# Fitting a nanobody to an archaeal PIN domain

The surface this nanobody covers on its target, an archaeal PIN domain-containing protein, brings together the end of a helix, nearby loops and several strands. It mixes hydrophobic side chains with charged ones and exposed backbone.

Target sequence: METSYKVVLDTNFIMIPFQFGVDIKAELDRILGFRYELCIPESVLKELEGISKEKSKSGRAARASLEMKKDLTVIPGNGNADDALLALASKDTIICTNDKVLKEKIKRKGAPLIYLRQKKYLALD

Starting nanobody: EVQLQASGGGLVQAGGSLRLSCAASRSPSDILRDGWYRQAPGKQRELVASILSSGLRFYPDSVKGRFAISRDNAENTVYLQMNSLKPEDTAVYYCNTLLQDNRTFWGQGTQVTVSS

Predicted complex (target, then binder):
């Protein structure tokens, strides 16, 4: 039975490759150096789908990001995206977010997080 | 610029224990990850333990529960405690440090041989 770490993306994080040209999969592979399951909560997926309907840069990024859905594990659940992400944060689950408020809540929980630094690379906190 | 020196290998009977050490020549700033890898003859190098700057530790199932990685920041040393050793753990063991800016450093190998 193989222990698997989960890496869970927030809505804005999955759009990073299309907004900033940073390959988040390659960066996660570099940072972690071990096997992990790339995940998105159902509420984050719903948020992304909503944004994808907008006639904006964010809407275009969201539509492009939805093409990645087949490579992600969707975690079932209810509630808003931030609550879902915070609930998932644990020693074995790494949350990817740039949201300042969510980052602080995850830090107070003592859980690891990954964020985009300088719009160029991912960093671990 | 950082030199890593791995030590503590040797010959041990199956079921025995060894502690590997990886000493850094100076304190590397901005560490992202330290790791231990092993390579047996004719096989590819594989990760056996890592510790991230956050304190998150990873072990593949082949060694989980038997190996433990730790870091002593005051001594600039990373350890691998190996317990309940098996003949299939026989390999050359290497330590590695990855910095946040993507610079990486490897130690020399230390041989671990587990007799049946």
């Amino acid at each position: 039975m193989e222990t698997s770490y989960k890496v869970v993306l927030d809505t804005n994080f999955i759009m990073i490759p299309f907004q900033f040209g940073v390959d988040i999969k390659a960066e996660l592979d570099r940072i972690l150096g071990f096997r992990y399951e790339l995940c998105i909560p159902e509420s984050v997926l719903k948020e992304l789908e909503g944004i994808s309907k907008e006639k904006s840069k964010s809407g275009r990024a969201a539509r492009a990001s939805l093409e990645m859905k087949k490579d992600l594990t969707v975690i079932p659940g209810n509630g808003n995206a931030d609550d879902a992400l915070l609930a998932l944060a644990s020693k074995d689950t790494i949350i990817c977010t740039n949201d300042k408020v969510l980052k602080e809540k995850i830090k107070r929980k003592g859980a690891p997080l990954i964020y985009l630094r300088q719009k160029k690379y991912l960093a671990l906190d | 610029e950082v030199q890593l020196q791995a030590s503590g290998g040797g010959l041990v009977q199956a079921g025995g224990s060894l502690r590997l050490s990886c000493a850094a020549s100076r304190s590397p700033s901005d560490i992202l990850r330290d790791g231990w890898y092993r390579q047996a003859p004719g096989k590819q190098r594989e990760l056996v333990a890592s510790i991230l700057s956050s304190g998150l530790r990873f072990y593949p199932d082949s060694v989980k529960g038997r190996f433990a990685i730790s870091r002593d920041n005051a001594e600039n040393t990373v350890y691998l405690q190996m317990n309940s050793l098996k003949p299939e753990d026989t390999a050359v063991y290497y330590c590695n440090t990855l910095l946040q800016d993507n610079r990486t450093f490897w130690g020399q190998g230390t041989q671990v041989t587990v007799s049946s």

Numbering runs sequentially along each chain, not by an antibody scheme. Of the nanobody's three binding loops, CDR1 starts at the helix, where its Arg33 hydrogen-bonds to the backbone of target Arg30 and Ile31. CDR2 gathers Leu52, Leu56 and Phe58 around target Phe34, and CDR3 rests Asn102 against target Arg30.

All structures and outcomes here are computed from models of the interface, not measured. Each trial is compared with the baseline, the best design so far.

## 1. Ser53 to Arg

Only swaps that improve predicted binding are kept. Does Ser53 to Arg qualify?

Result: It qualifies; predicted binding goes up. In CDR2, serine only grazes target Leu124. Arginine lies against that leucine and forms a salt bridge with target Asp125, so its reach and charge may both help. The swap joins the baseline.

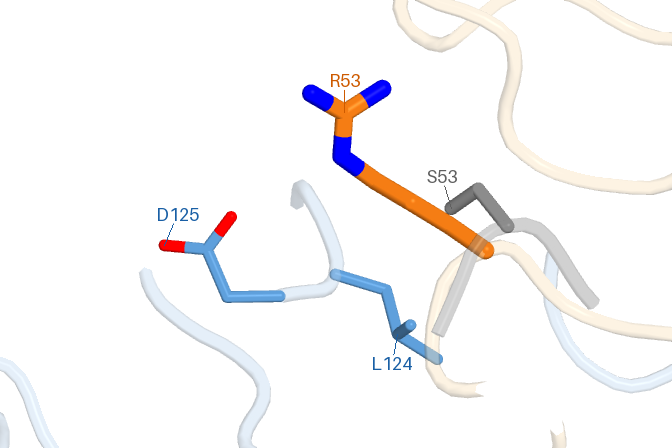
Ser53 to Arg beside target Leu124 and Asp125, with the old side chain gray, the new one orange and target residues blue. In every panel, a dashed line is a polar contact in that particular model; only those that persist from model to model count as bonds in the text.

## 2. Leu32 to Ala and Ser54 to Thr

True or false: with Leu32 to Ala and Ser54 to Thr, predicted binding roughly matches the baseline?

Result: False; the variant is predicted to bind better. Binder position 32 still touches target Ile31, and position 54 still meets target Pro112. The binder's Arg53 even loses its salt bridge, so the contacts do not explain the gain. Both swaps carry forward, their separate effects unknown.

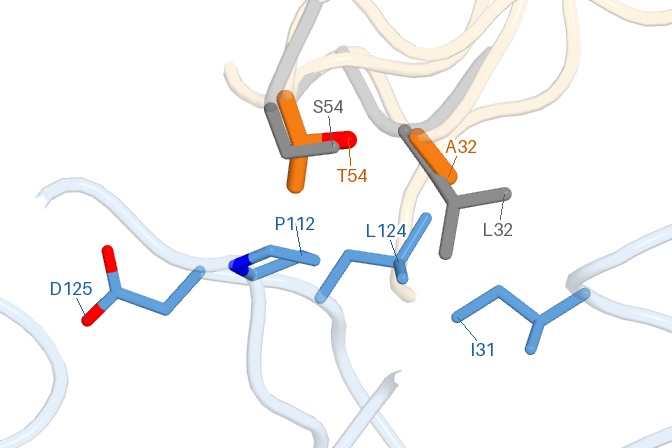
Leu32 to Ala and Ser54 to Thr, with target Ile31, Pro112, Leu124 and Asp125.

## 3. Asp101 to Ser

Does Asp101 to Ser tighten modelled binding?

Result: No, it is predicted to bind far worse. In CDR3, aspartate leans on target Tyr121, whereas serine makes a backbone hydrogen bond to it. The cost may lie in CDR1, where Asp30 loses a salt bridge to target Arg117 and Arg33 loses its bond to target Arg30.

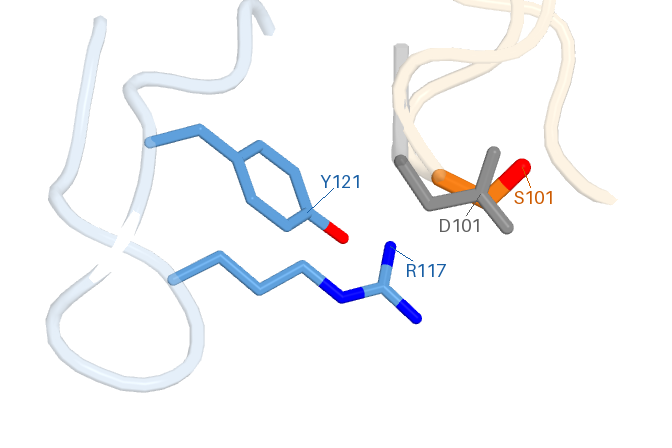
Asp101 to Ser with target Arg117 and Tyr121, the old binder overlaid on the new pose.

## 4. Arg53 to Ile and Leu56 to Arg

Where does Arg53 to Ile plus Leu56 to Arg rank against the baseline?

Result: Far below it in predicted binding. Ile53 finds no lasting contact. Leu56 nestles among target Tyr5, Phe34 and Ile94, but arginine goes instead to target Gly110, Ala111 and Pro112, and the nanobody shifts. A charge probably suits that hydrophobic patch poorly, though either swap could be responsible.

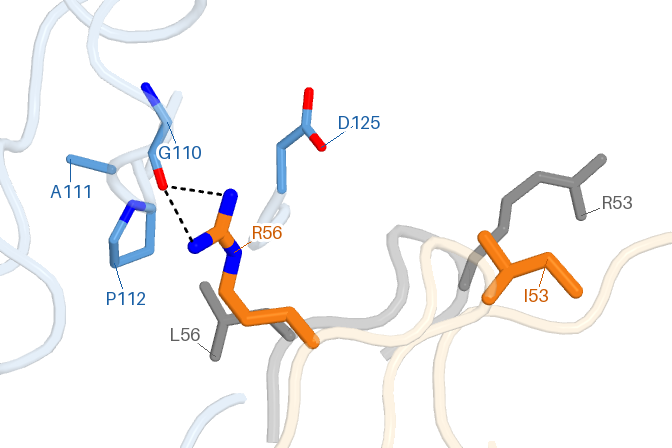
Arg53 to Ile and Leu56 to Arg with target Gly110, Ala111, Pro112 and Asp125, the old binder overlaid on the new pose.

## 5. Asp30 to Trp and Leu56 to Gln

Is binding enhanced by Asp30 to Trp with Leu56 to Gln?

Result: No, computed binding is greatly diminished. Tryptophan cannot replace the salt bridge to target Arg117 and settles on no other partner. Polar Gln56 leaves the hydrophobic patch for target Lys91 and Pro112 as the binder repositions. Both losses plausibly matter.

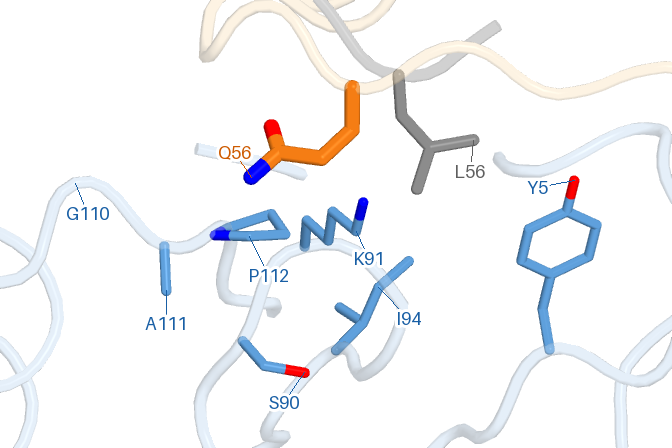
Leu56 to Gln among target residues including Tyr5, Lys91, Ile94 and Pro112.

## 6. Phe58 to Tyr and Gln100 to Arg

Do Phe58 to Tyr and Gln100 to Arg together earn a place in the design?

Result: They don't; predicted binding goes down. Tyrosine keeps the ring's contacts with target Tyr5 and Phe34. Gln100 fits against target Ala123 and Leu124 and bonds to the latter's backbone, while arginine trades this for a salt bridge to target Asp125. The binder's Asp30 bridge also goes, and the new charge pairing apparently cannot cover the losses.

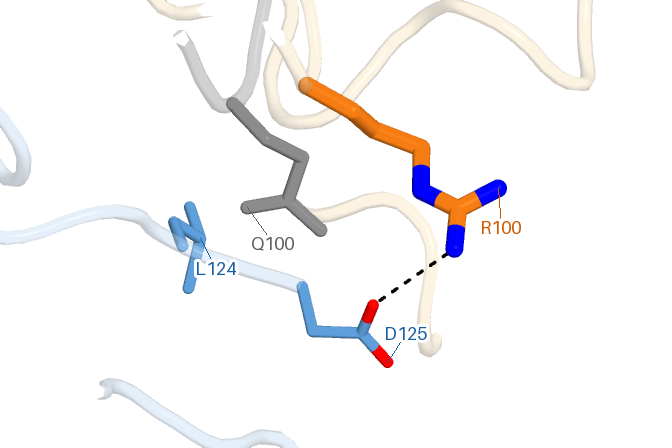
Gln100 to Arg with target Leu124 and Asp125, the old binder overlaid on the new pose.

## 7. Asn102 to Ser

True or false: Asn102 to Ser leaves predicted binding about the same?

Result: False; the variant is expected to bind better. Asparagine simply rests against target Arg30 on the helix. Serine keeps that contact and adds a hydrogen bond, perhaps because its short hydroxyl side chain is better placed. The baseline takes on Ser102.

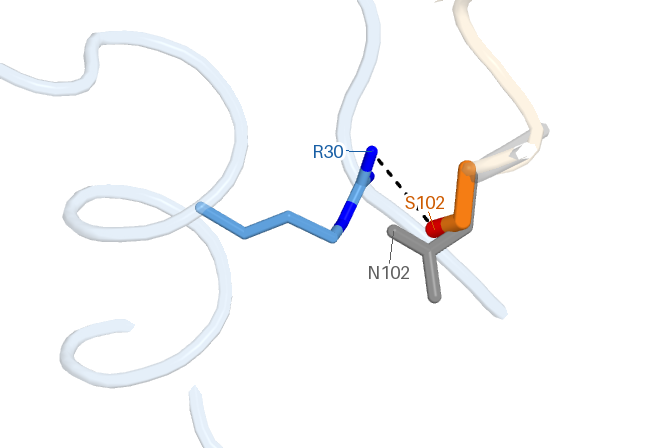
Asn102 to Ser beside target Arg30.

## 8. Phe58 to Leu

Does Phe58 to Leu help the nanobody bind?

Result: No, modelled binding is worse. Leucine still reaches target Tyr5 and Phe34, but the binder's nearby Leu56 loses touch with target Ile94. A broad, flat ring may support this cluster better than a smaller, branched side chain.

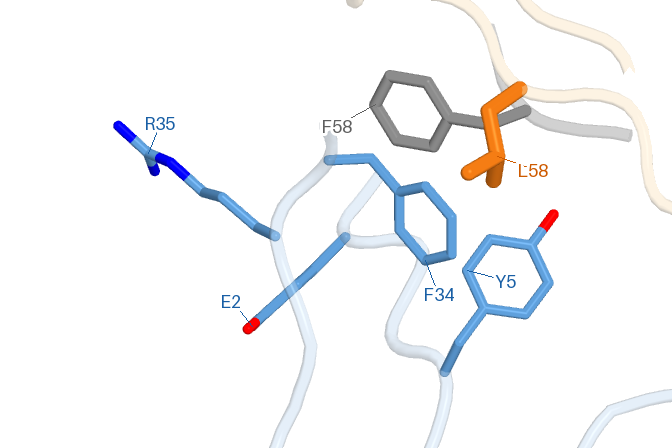
Phe58 to Leu with target Glu2, Tyr5, Phe34 and Arg35.

## 9. Arg33 to Lys and Thr104 to Tyr

How does Arg33 to Lys plus Thr104 to Tyr rank?

Result: About level with the baseline in predicted binding. Arginine bonds to the backbone of target Arg30 and Ile31, while lysine moves along to Ile31 and Leu32. In CDR3, Thr104 has no stable contact, but tyrosine bonds to the backbone of arginine's former partners, possibly compensating. Neither swap is kept.

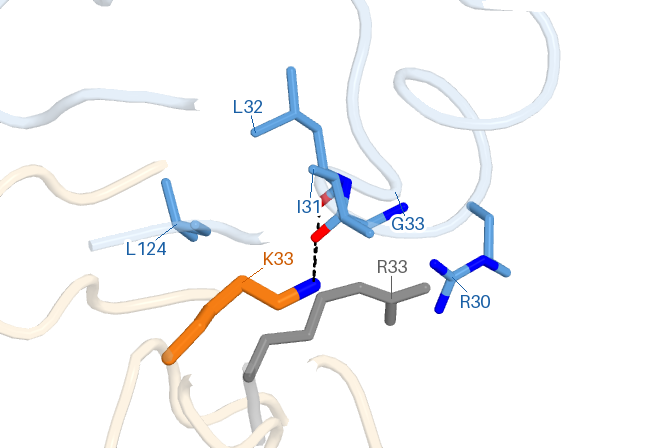
Arg33 to Lys with target Arg30 through Gly33 and Leu124.

## 10. Arg33 to Lys

Is binding enhanced by Arg33 to Lys alone?

Result: No, predicted binding is sharply diminished. Lysine touches target Leu32 but makes none of arginine's backbone bonds, and the binder moves. Charge alone seems insufficient: arginine's forked tip can engage several carbonyls at a helix end. The comparison also suggests that Tyr104 offsets this loss in trial 9.

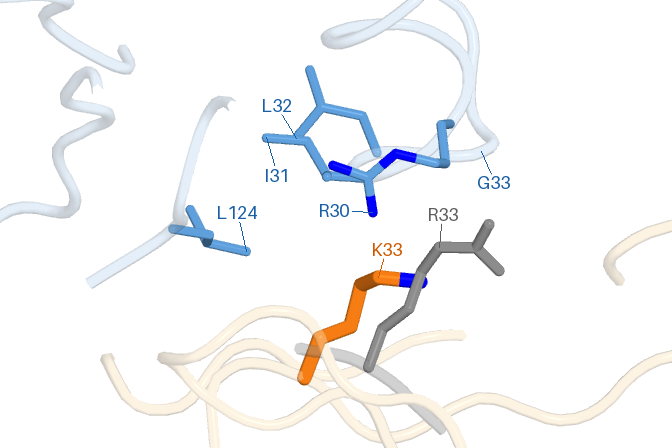
Arg33 to Lys near target Arg30, Ile31, Leu32, Gly33 and Leu124.

## 11. Arg33 to Lys and Leu52 to Lys

Does Arg33 to Lys with Leu52 to Lys make the cut?

Result: It doesn't; predicted binding falls steeply. The variant cannot be placed reliably, so its contacts are unknown. Besides removing arginine from the helix end, it puts a charge where Leu52 meets target Phe34 and Leu124. That is probably unfavorable, but its own cost is not isolated.

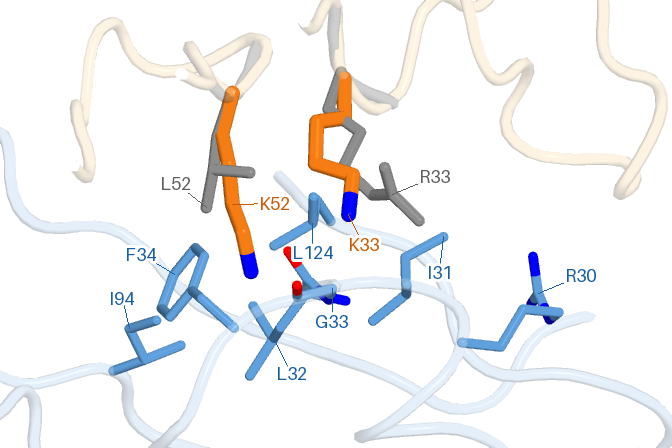
Arg33 to Lys and Leu52 to Lys overlaid on the earlier pose, with target Arg30 through Phe34, Ile94 and Leu124.

## 12. Gln100 to Phe

True or false: the Gln100 to Phe variant and the baseline are predicted to bind about equally?

Result: False; computed binding is far worse, with no trustworthy placement on the target. Gln100 links target Arg30 to the strand residues Arg117, Ala123 and Leu124. Phenylalanine lacks the amide that bonds to the Leu124 backbone and may also be too bulky.

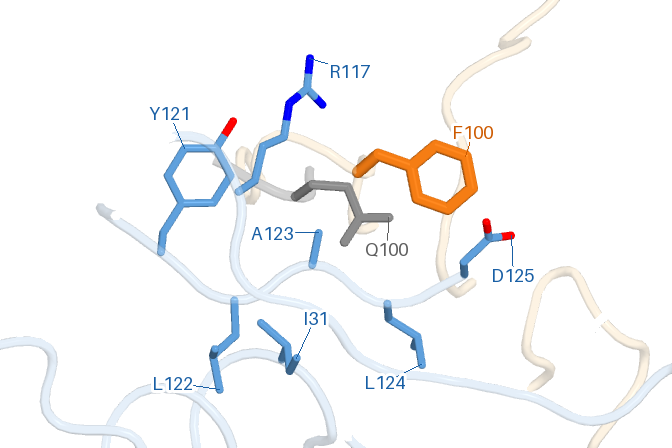
Gln100 to Phe with target Ile31, Arg117 and Tyr121 through Asp125.

## 13. Asp101 to Ala

Does Asp101 to Ala improve binding?

Result: No, predicted binding stays about the same. Alanine sits against target Tyr121 as aspartate does, so the charge looks dispensable. Serine's drop in trial 3 therefore more likely reflects the accompanying rearrangement. Asp101 stays.

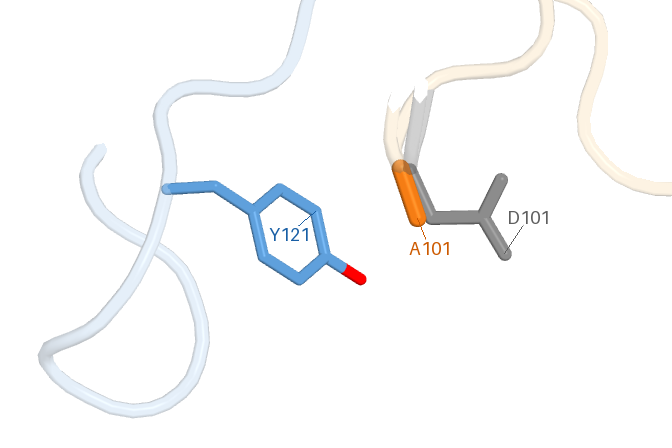
Asp101 to Ala beside target Tyr121.

## 14. Asp30 to Gln

Where does Asp30 to Gln stand against the baseline?

Result: Far below it in modelled binding. Neutral glutamine gives up the salt bridge to target Arg117 and holds no other contact. The binder's Ala32, Arg33 and Gln100 also lose contacts with the helix, suggesting that the bridge steadies this whole region.

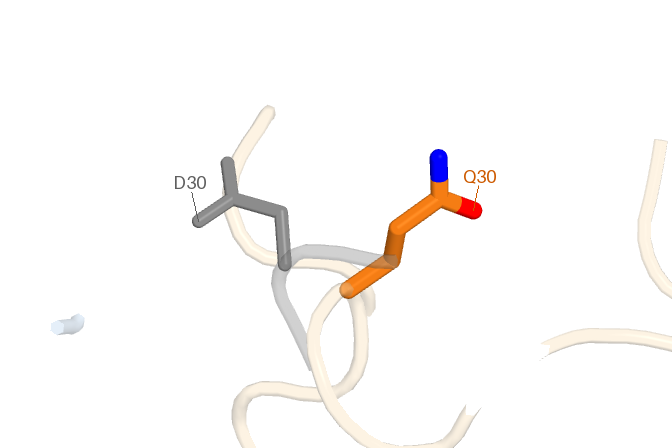
Asp30 to Gln, the old binder overlaid on the new pose, with no target residue near enough to draw.

## 15. Arg33 to Lys and Phe58 to Tyr

Is binding enhanced by Arg33 to Lys together with Phe58 to Tyr?

Result: No, predicted binding is much diminished. Lysine bonds to the backbone of target Ile31 and Leu32 but misses target Arg30, and the binder's Asp30 loses its salt bridge. Tyrosine meets target Tyr5 and Phe34 just as phenylalanine does. Given its effect alone in trial 10, lysine is the likelier cause.

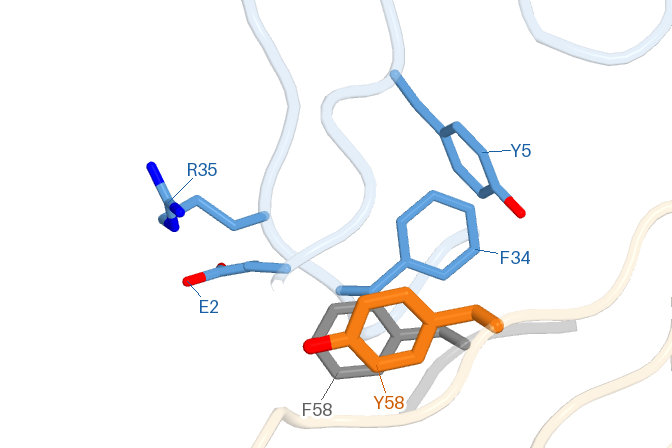
Phe58 to Tyr with target Glu2, Tyr5, Phe34 and Arg35.

## The final design

The best design comes from trial 7 and carries Leu32 to Ala, Ser53 to Arg, Ser54 to Thr and Asn102 to Ser. It is predicted to bind far better than the start, with a confidently modelled interface.

Final sequence: EVQLQASGGGLVQAGGSLRLSCAASRSPSDIARDGWYRQAPGKQRELVASILRTGLRFYPDSVKGRFAISRDNAENTVYLQMNSLKPEDTAVYYCNTLLQDSRTFWGQGTQVTVSS

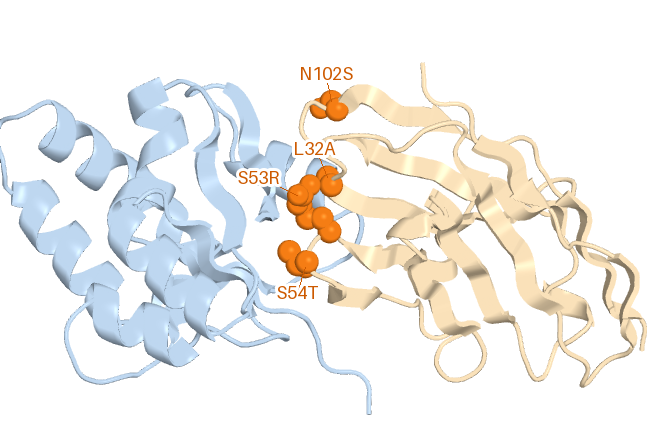
The final complex, with the target pale blue, the binder pale orange and changed side chains as orange spheres.

## What this target wants

Around the helix, the predictions favor precise polar contacts: binder Arg33 on the exposed backbone and Ser102 beside target Arg30. On the strands, they favor acidic Asp30 opposite target Arg117 and the Gln100 amide at the backbone of target Leu124.

Over the patch formed by target Tyr5, Phe34, Ile94 and Leu124, they favor hydrophobic binder residues, namely Leu52, Leu56 and an aromatic Phe58, with the long Arg53 alongside. Ala32 and Thr54 are favored as a pair, and position 101 accepts aspartate or alanine but not serine.

The models argue against neutralizing Asp30, putting bulkier residues at 100, or using lysine at 33 without Tyr104. Charged or polar residues at 52 and 56 also look best avoided, though that evidence comes only from paired swaps.